# Designing a minibinder against a Nocardioides YbaB/EbfC protein

The site on this YbaB/EbfC DNA-binding family protein from Nocardioides posed a problem of mixed chemistry. Leucines, valines and alanines, mostly on helices, lay among charged and polar side chains. A binder had to cover the greasy patches without burying polar groups that had no partner.

Target sequence: MTQTPPSEPWLDDLRRETARHLEQIARVQDELSTLYGEAHTAEGRVRVRVNAAGRPTALTLEPSALSLPPSDLAAAILRAVDDATARAGERLAELVGTLVPAADLDAMLAGRPTDADRVAVRAELDALSADGG

Starting binder, 89 residues: EEEERRRERERVVEEMLELLRKILARNQRNKDEVMKDSDFPFPSPSSKPSQRVVILRAFSFLDRKAASKMRKFEEVIEEADEEEEEEEE

The two are predicted to dock like this:
């Protein structure tokens, strides 16, 4: 690289490209942190929303849901939580499937290490051996 | 002129690195929130532990993408420093 290149255009391009990349990362961050699942049971009288991990964040009962015996209502709520959790998991798998290879996605969903995980662990161990600059 | 161009490069690099650090910090906060959700009080559905792990791995993937961009900007500064050293001789 010479000392006097017309460097402004190349730097502007790198800056612009990086800004677009940052926006994409931020969008995926938002999608991951606001991802949810929803389901309803008891013919729509019970509705549940869960976050991406399956934690219930909203429960809505129609007035007619209170006509159910308590045990039936409890079962309907738990079933809606299960169904909402499954839907959140489907959405999560779809989002992550756009980010990683299919083989890594399958390993992640099964709770097994991915190839990327193994590489990252190796690199971390190597860094510790190098006296952690 | 050359000093002016060098200062502009440093300003751009500092700006981009600051934005990248903010993205990484936000990612870390998101991962911390997921970790705090570790023992929800009642039994989760069969896929809940797997979903949390997948979420954490997805945020880690975003970390690697941001770190890759940070390295590119660090290289810009390193190359500028090498040019300055050559000129001083």
């Amino acid at each position: 690289m010479t000392q006097t290149p017309p460097s402004e255009p190349w730097l502007d391009d790198l800056r612009r490209e990086t800004a677009r990349h940052l926006e994409q990362i931020a969008r995926v961050q938002d999608e991951l942190s606001t991802l949810y699942g929803e389901a309803h049971t008891a013919e729509g009288r019970v509705r549940v929303r869960v976050n991406a991990a399956g934690r219930p964040t909203a429960l809505t009962l129609e007035p007619s849901a209170l006509s159910l015996p308590p045990s039936d209502l409890a079962a309907a709520i738990l079933r809606a939580v299960d169904d909402a959790t499954a839907r959140a998991g489907e959405r999560l798998a779809e989002l992550v499937g756009t980010l990683v290879p299919a083989a890594d996605l399958d390993a992640m969903l099964a709770g097994r290490p991915t190839d990327a995980d193994r590489v990252a662990v190796r690199a971390e161990l190597d860094a510790l051996s190098a006296d952690g600059g | 002129e050359e000093e002016e161009r060098r200062r502009e490069r440093e300003r751009v690099v500092e700006e981009m690195l600051e934005l990248l650090r903010k993205i990484l910090a936000r990612n870390q906060r998101n991962k911390d929130e997921v970790m705090k959700d570790s023992d929800f009080p009642f039994p989760s559905p069969s896929s809940k532990p797997s979903q949390r792990v997948v979420i954490l791995r997805a945020f880690s993937f975003l970390d690697r993408k941001a770190a890759s961009k940070m390295r590119k900007f660090e290289e810009v500064i390193e190359e500028a420093d090498e040019e300055e050293e050559e000129e001083e001789e």

The binder had two helices joined by a long loop. Every structure and outcome here came from computational prediction, and none was measured in an experiment. Each candidate carried one substitution and was compared with the current lead, initially the starting binder.

## The connecting loop and the helix 2 tail

K48V, in the binder's loop, ranked about level with the current lead. The lysine had only grazed target A53, and valine found no stable partner, so there was probably little to lose. Binder F42 also left target P56, without evident cost.

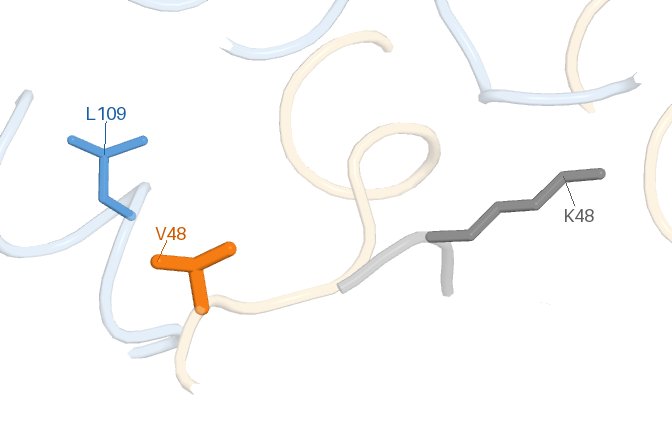
K48V near target L109, with the old binder overlaid on the new pose; the old side chain is gray, the new one orange and target residues blue. Dashes in these pictures mark polar contacts in a single prediction; a bond that most other predictions lack is treated as absent in the text.

E87D left computed binding essentially unchanged. Neither acid, at the far end of helix 2, held a steady contact with the target. Binder P49 gained packing against target L109, A110 and G111, but that brought no advantage.

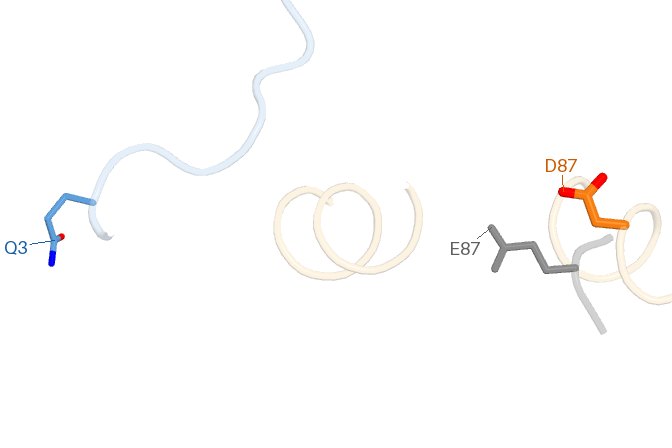
E87D, with target Q3.

P45G was comparable by the score. The loop proline had just brushed target D82, and the more flexible glycine made no lasting contact. Binder P49 gained the same packing again, while binder R26 lost its salt bridge to target D30. None of these three substitutions was kept.

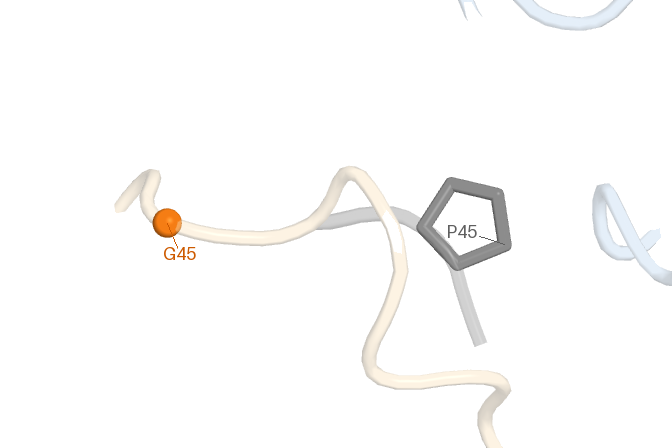
P45G, with the old binder overlaid on the new pose and no target residue near enough to draw.

## Contacts along both binder helices

N27Q, in helix 1, ranked worse and was dropped. Asparagine had both hydrogen-bonded to target Q29 and packed against it. Glutamine, one methylene longer, kept the bond but lost the packing, suggesting that a hydrogen bond alone was not enough here.

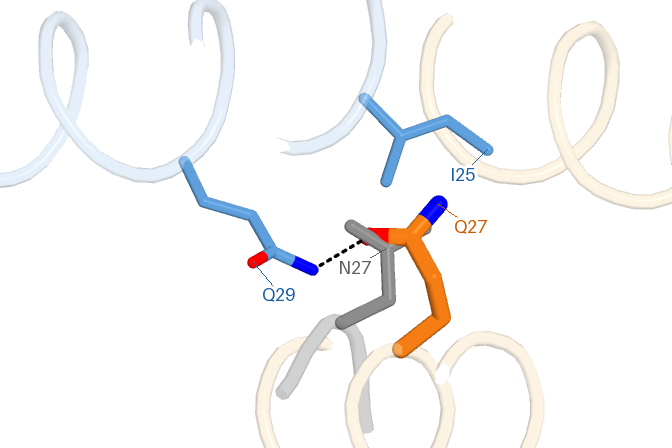
N27Q, with target I25 and Q29.

With R64P, computed binding stayed about the same, and the current lead stood. This helix 2 arginine had only skimmed target A116, and proline had no steady contact. Proline usually strains a helix, yet no clear penalty appeared.

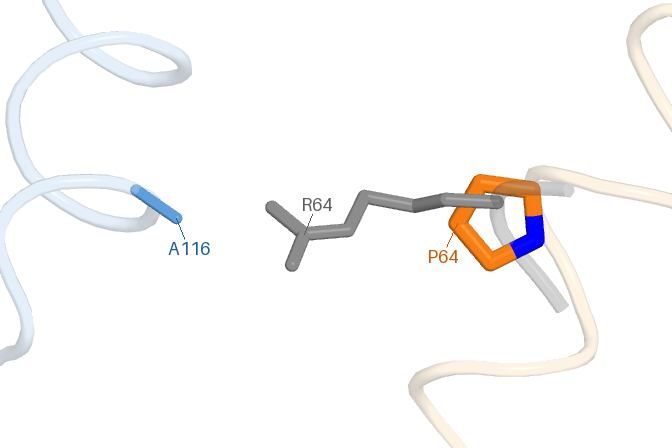
R64P, with target A116.

R57Q was superior by the score and became the current lead. In helix 2, arginine had packed on target M108, hydrogen-bonded to the backbone of target R112 and formed a salt bridge with target D117. Glutamine gave up both polar links and packed on target M108 and G111. A shorter, neutral side chain may have suited this partly nonpolar spot, since a salt bridge does not always repay the cost of stripping water from its charges. Elsewhere, binder F59 reached target S33, and binder N27 lost its hydrogen bond to target Q29.

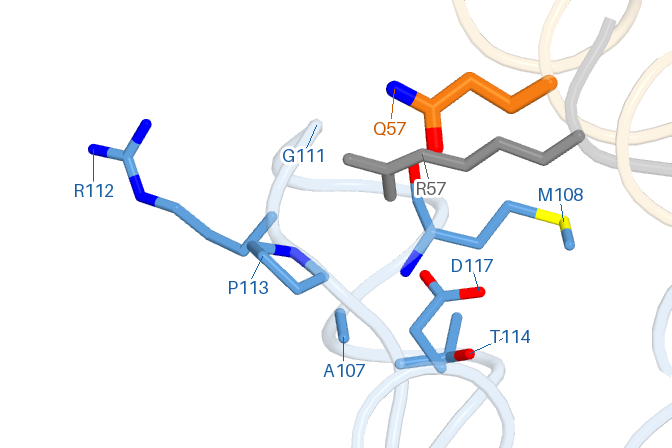
R57Q, with target residues including M108, G111, R112 and D117.

E8Y, early in helix 1, ranked no differently and was not retained. The binder's glutamate had rested against target S7 and L11. Tyrosine kept L11 and hydrogen-bonded to target D12, apparently an even exchange.

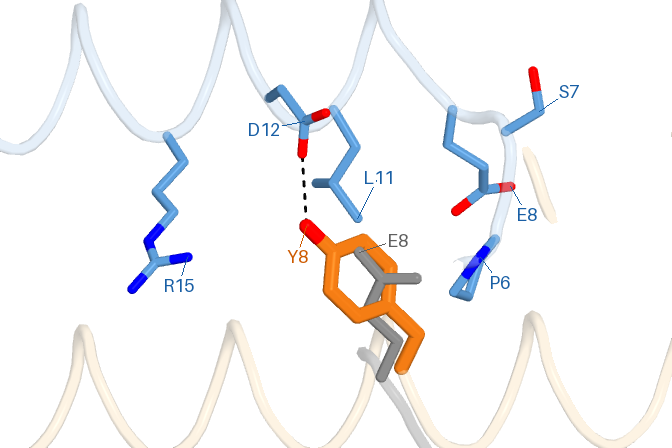
E8Y, with target residues including S7, L11 and D12.

Computed binding went up with N27M, which joined R57Q in the current lead. Asparagine had by then only been packing on target Q29. Methionine packed on both target I25 and Q29, while its backbone hydrogen-bonded to Q29. Together with the glutamine result, this suggested that the position rewarded nonpolar packing more than an amide side chain. Binder N30 also gained hydrogen bonds to target Q29 and D30, which may have contributed, although binder D37 lost its salt bridge to target R55.

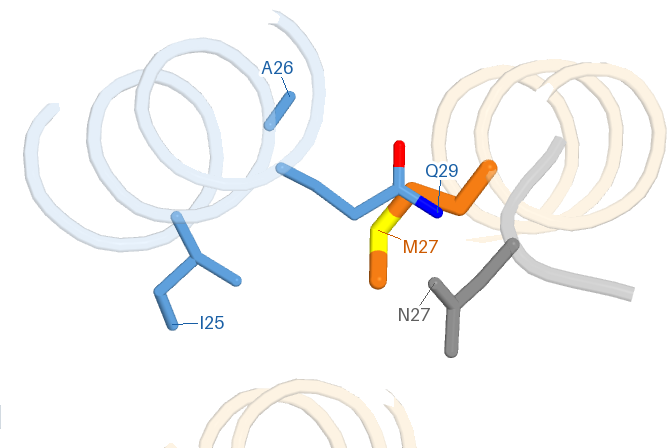
N27M, with target I25, A26 and Q29.

## Facing the target's N-terminal helix

A66H ranked far worse. The helix 2 alanine had packed against target I25, and with histidine the complex could no longer be placed with confidence. There were thus no reliable new contacts to read, but a bulky, polar ring plausibly did not fit where a methyl group had.

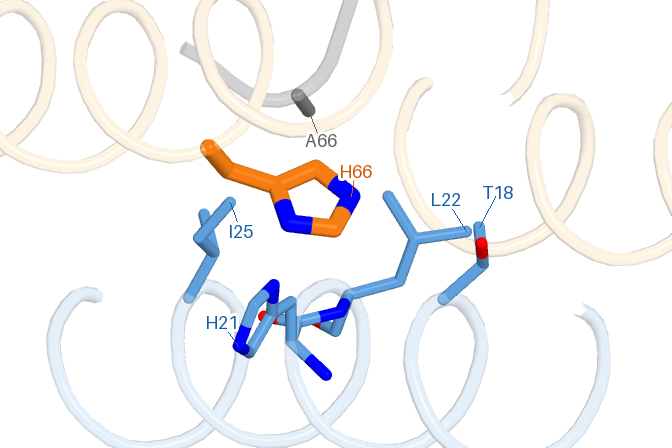
A66H laid onto the earlier design's pose, with target T18, H21, L22 and I25.

N30Q was inferior by the score. In helix 1, asparagine had hydrogen-bonded to target Q29 and D30 and packed on target S33. Glutamine instead packed on Q29 and bonded to its backbone, losing the other two partners as the binder shifted. The shorter amide seemed better spaced for this polar cluster.

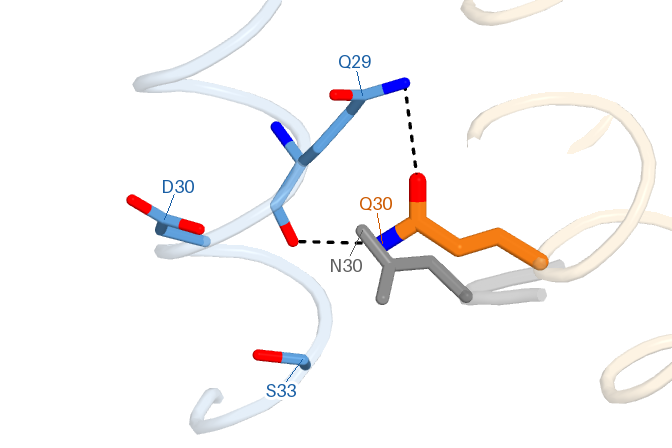
N30Q, with target Q29, D30 and S33.

Computed binding fell sharply with F73Y, in helix 2. Phenylalanine had packed on target L14 and T18. Tyrosine kept both and added a hydrogen bond to T18, but the pose moved and binder E15 lost its salt bridge to target R15. The local contacts did not explain the drop; perhaps accommodating the hydroxyl disturbed the wider fit.

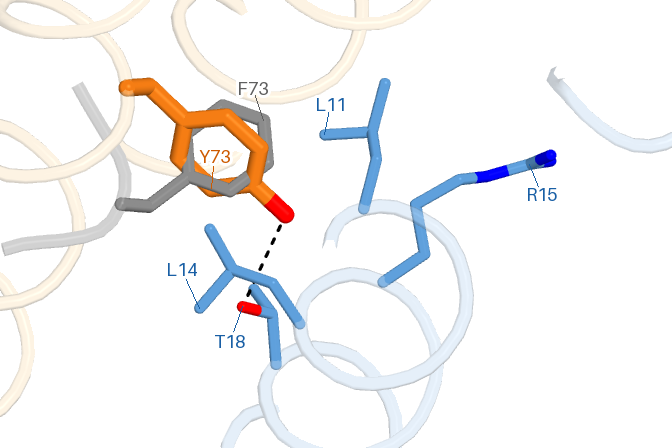
F73Y, with target L11, L14, R15 and T18.

## The loop and helix 2 near charged target residues

K36A ranked much worse. The loop lysine had packed on target R55 despite their like charges, whereas alanine had no steady contact. Removing a repulsion might have been expected to help, but the lysine's long hydrocarbon stem may have mattered more. Binder M16 and L19 also lost their packing on target A19.

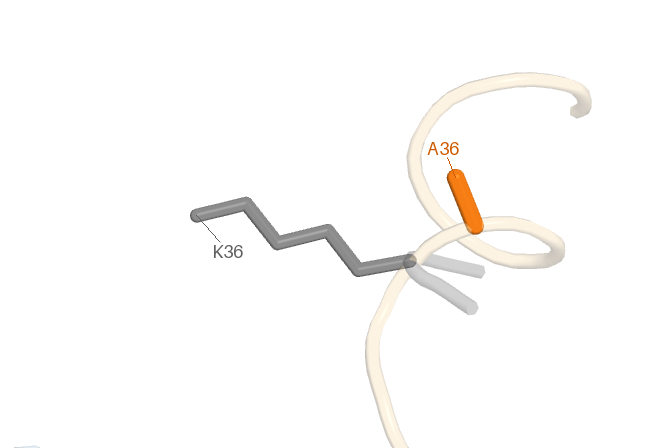
K36A, with the old binder overlaid on the new pose and no target residue within drawing range.

R64Y made no real difference by the score and was set aside. In the current lead, this arginine formed a salt bridge with target D117, while tyrosine merely grazed target A120. As with proline earlier, the position appeared tolerant, even with a salt bridge at stake.

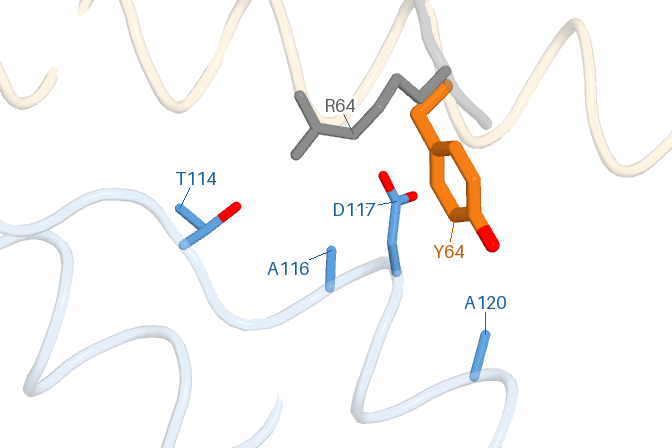
R64Y, with target T114, A116, D117 and A120.

## The middle of helix 1 and the start of helix 2

I23T lowered computed binding. The binder's isoleucine had packed on target L22, E23 and A26. Smaller and more polar, threonine touched target L22 and I25 in a shifted pose, and helix 1 lost its contacts with target A19 and its salt bridge to target R15. Isoleucine had probably helped hold this helix in register.

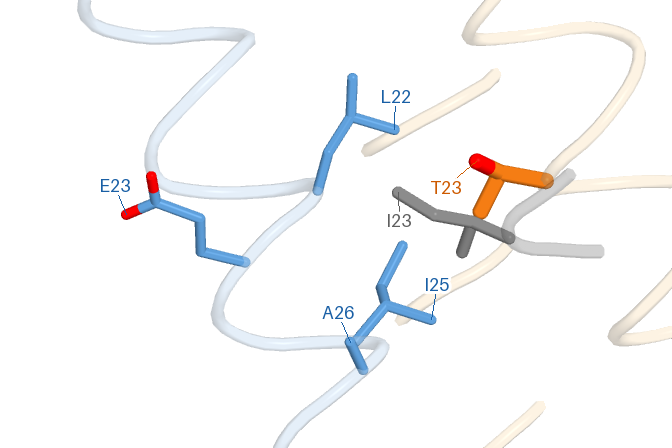
I23T, with target L22, E23, I25 and A26.

Q51N was far inferior by the score. Early in helix 2, glutamine had hydrogen-bonded to the backbone of target A52 and packed on target G89. Asparagine kept the A52 bond, added one to target T85 and packed on target A53 and L92, but lost G89 as the binder moved. The shorter side chain may have won its extra contacts by drawing the binder out of position.

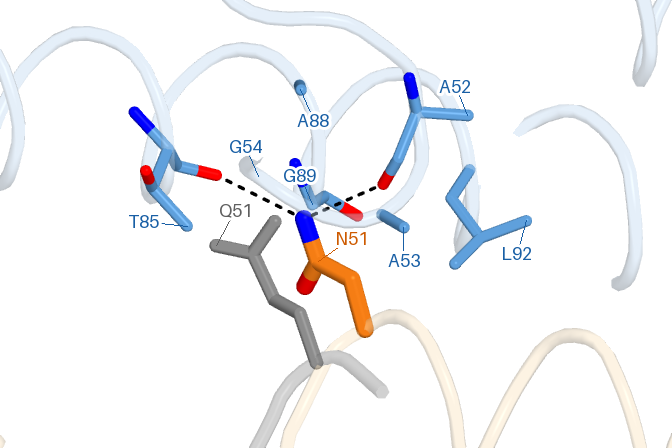
Q51N, with target residues including A52, A53, T85, G89 and L92.

I23M ranked far worse. Methionine kept isoleucine's contacts with target L22 and A26 but traded target E23 for I25. As with threonine, the pose shifted and the links to target A19 and R15 were lost. Because both a polar and a nonpolar replacement fared worse, isoleucine's particular size and branched shape seemed to matter.

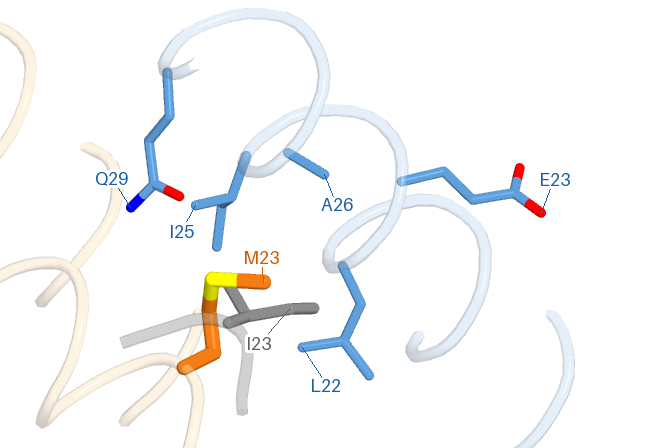
I23M, with target L22, E23, I25, A26 and Q29.

## The overall best design

The best design carried R57Q+N27M. It ranked far better than the starting binder, and its interface was predicted with confidence.

Final sequence: EEEERRRERERVVEEMLELLRKILARMQRNKDEVMKDSDFPFPSPSSKPSQRVVILQAFSFLDRKAASKMRKFEEVIEEADEEEEEEEE

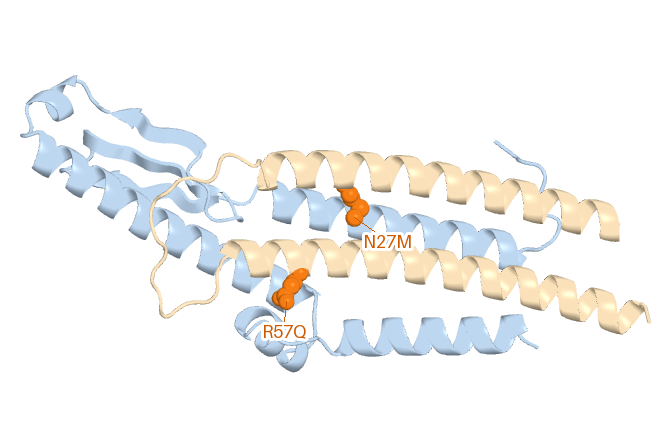
The final complex, with the target pale blue, the binder pale orange and the side chains changed from the start as orange spheres.

## What the predictions favored at this site

Along the target's N-terminal helix, the predictions favored closely fitted nonpolar side chains: binder I23 against target L22 and A26, binder M27 and the small A66 against target I25, and binder F73 against target L14 and T18. Binder V54, I55 and L62 added packing around target L32 and L92, though they were never varied.

Polar positions appeared to need the proper reach. The models preferred asparagine at binder 30 for target Q29 and D30, glutamine at binder 51 for the target A52 backbone, neutral glutamine at binder 57 beside target M108, and the long lysine at binder 36 against target R55. Binder positions 8, 45, 48, 64 and 87 tolerated the substitutions tried.

The predictions argued against histidine at binder 66, a hydroxyl at 73, reshaping 23, trimming 36 to alanine, or lengthening or shortening the amides at 27, 30 and 51. They also cautioned against valuing an extra hydrogen bond or salt bridge above the fit of the whole binder, since every candidate with a clearly shifted pose ranked worse.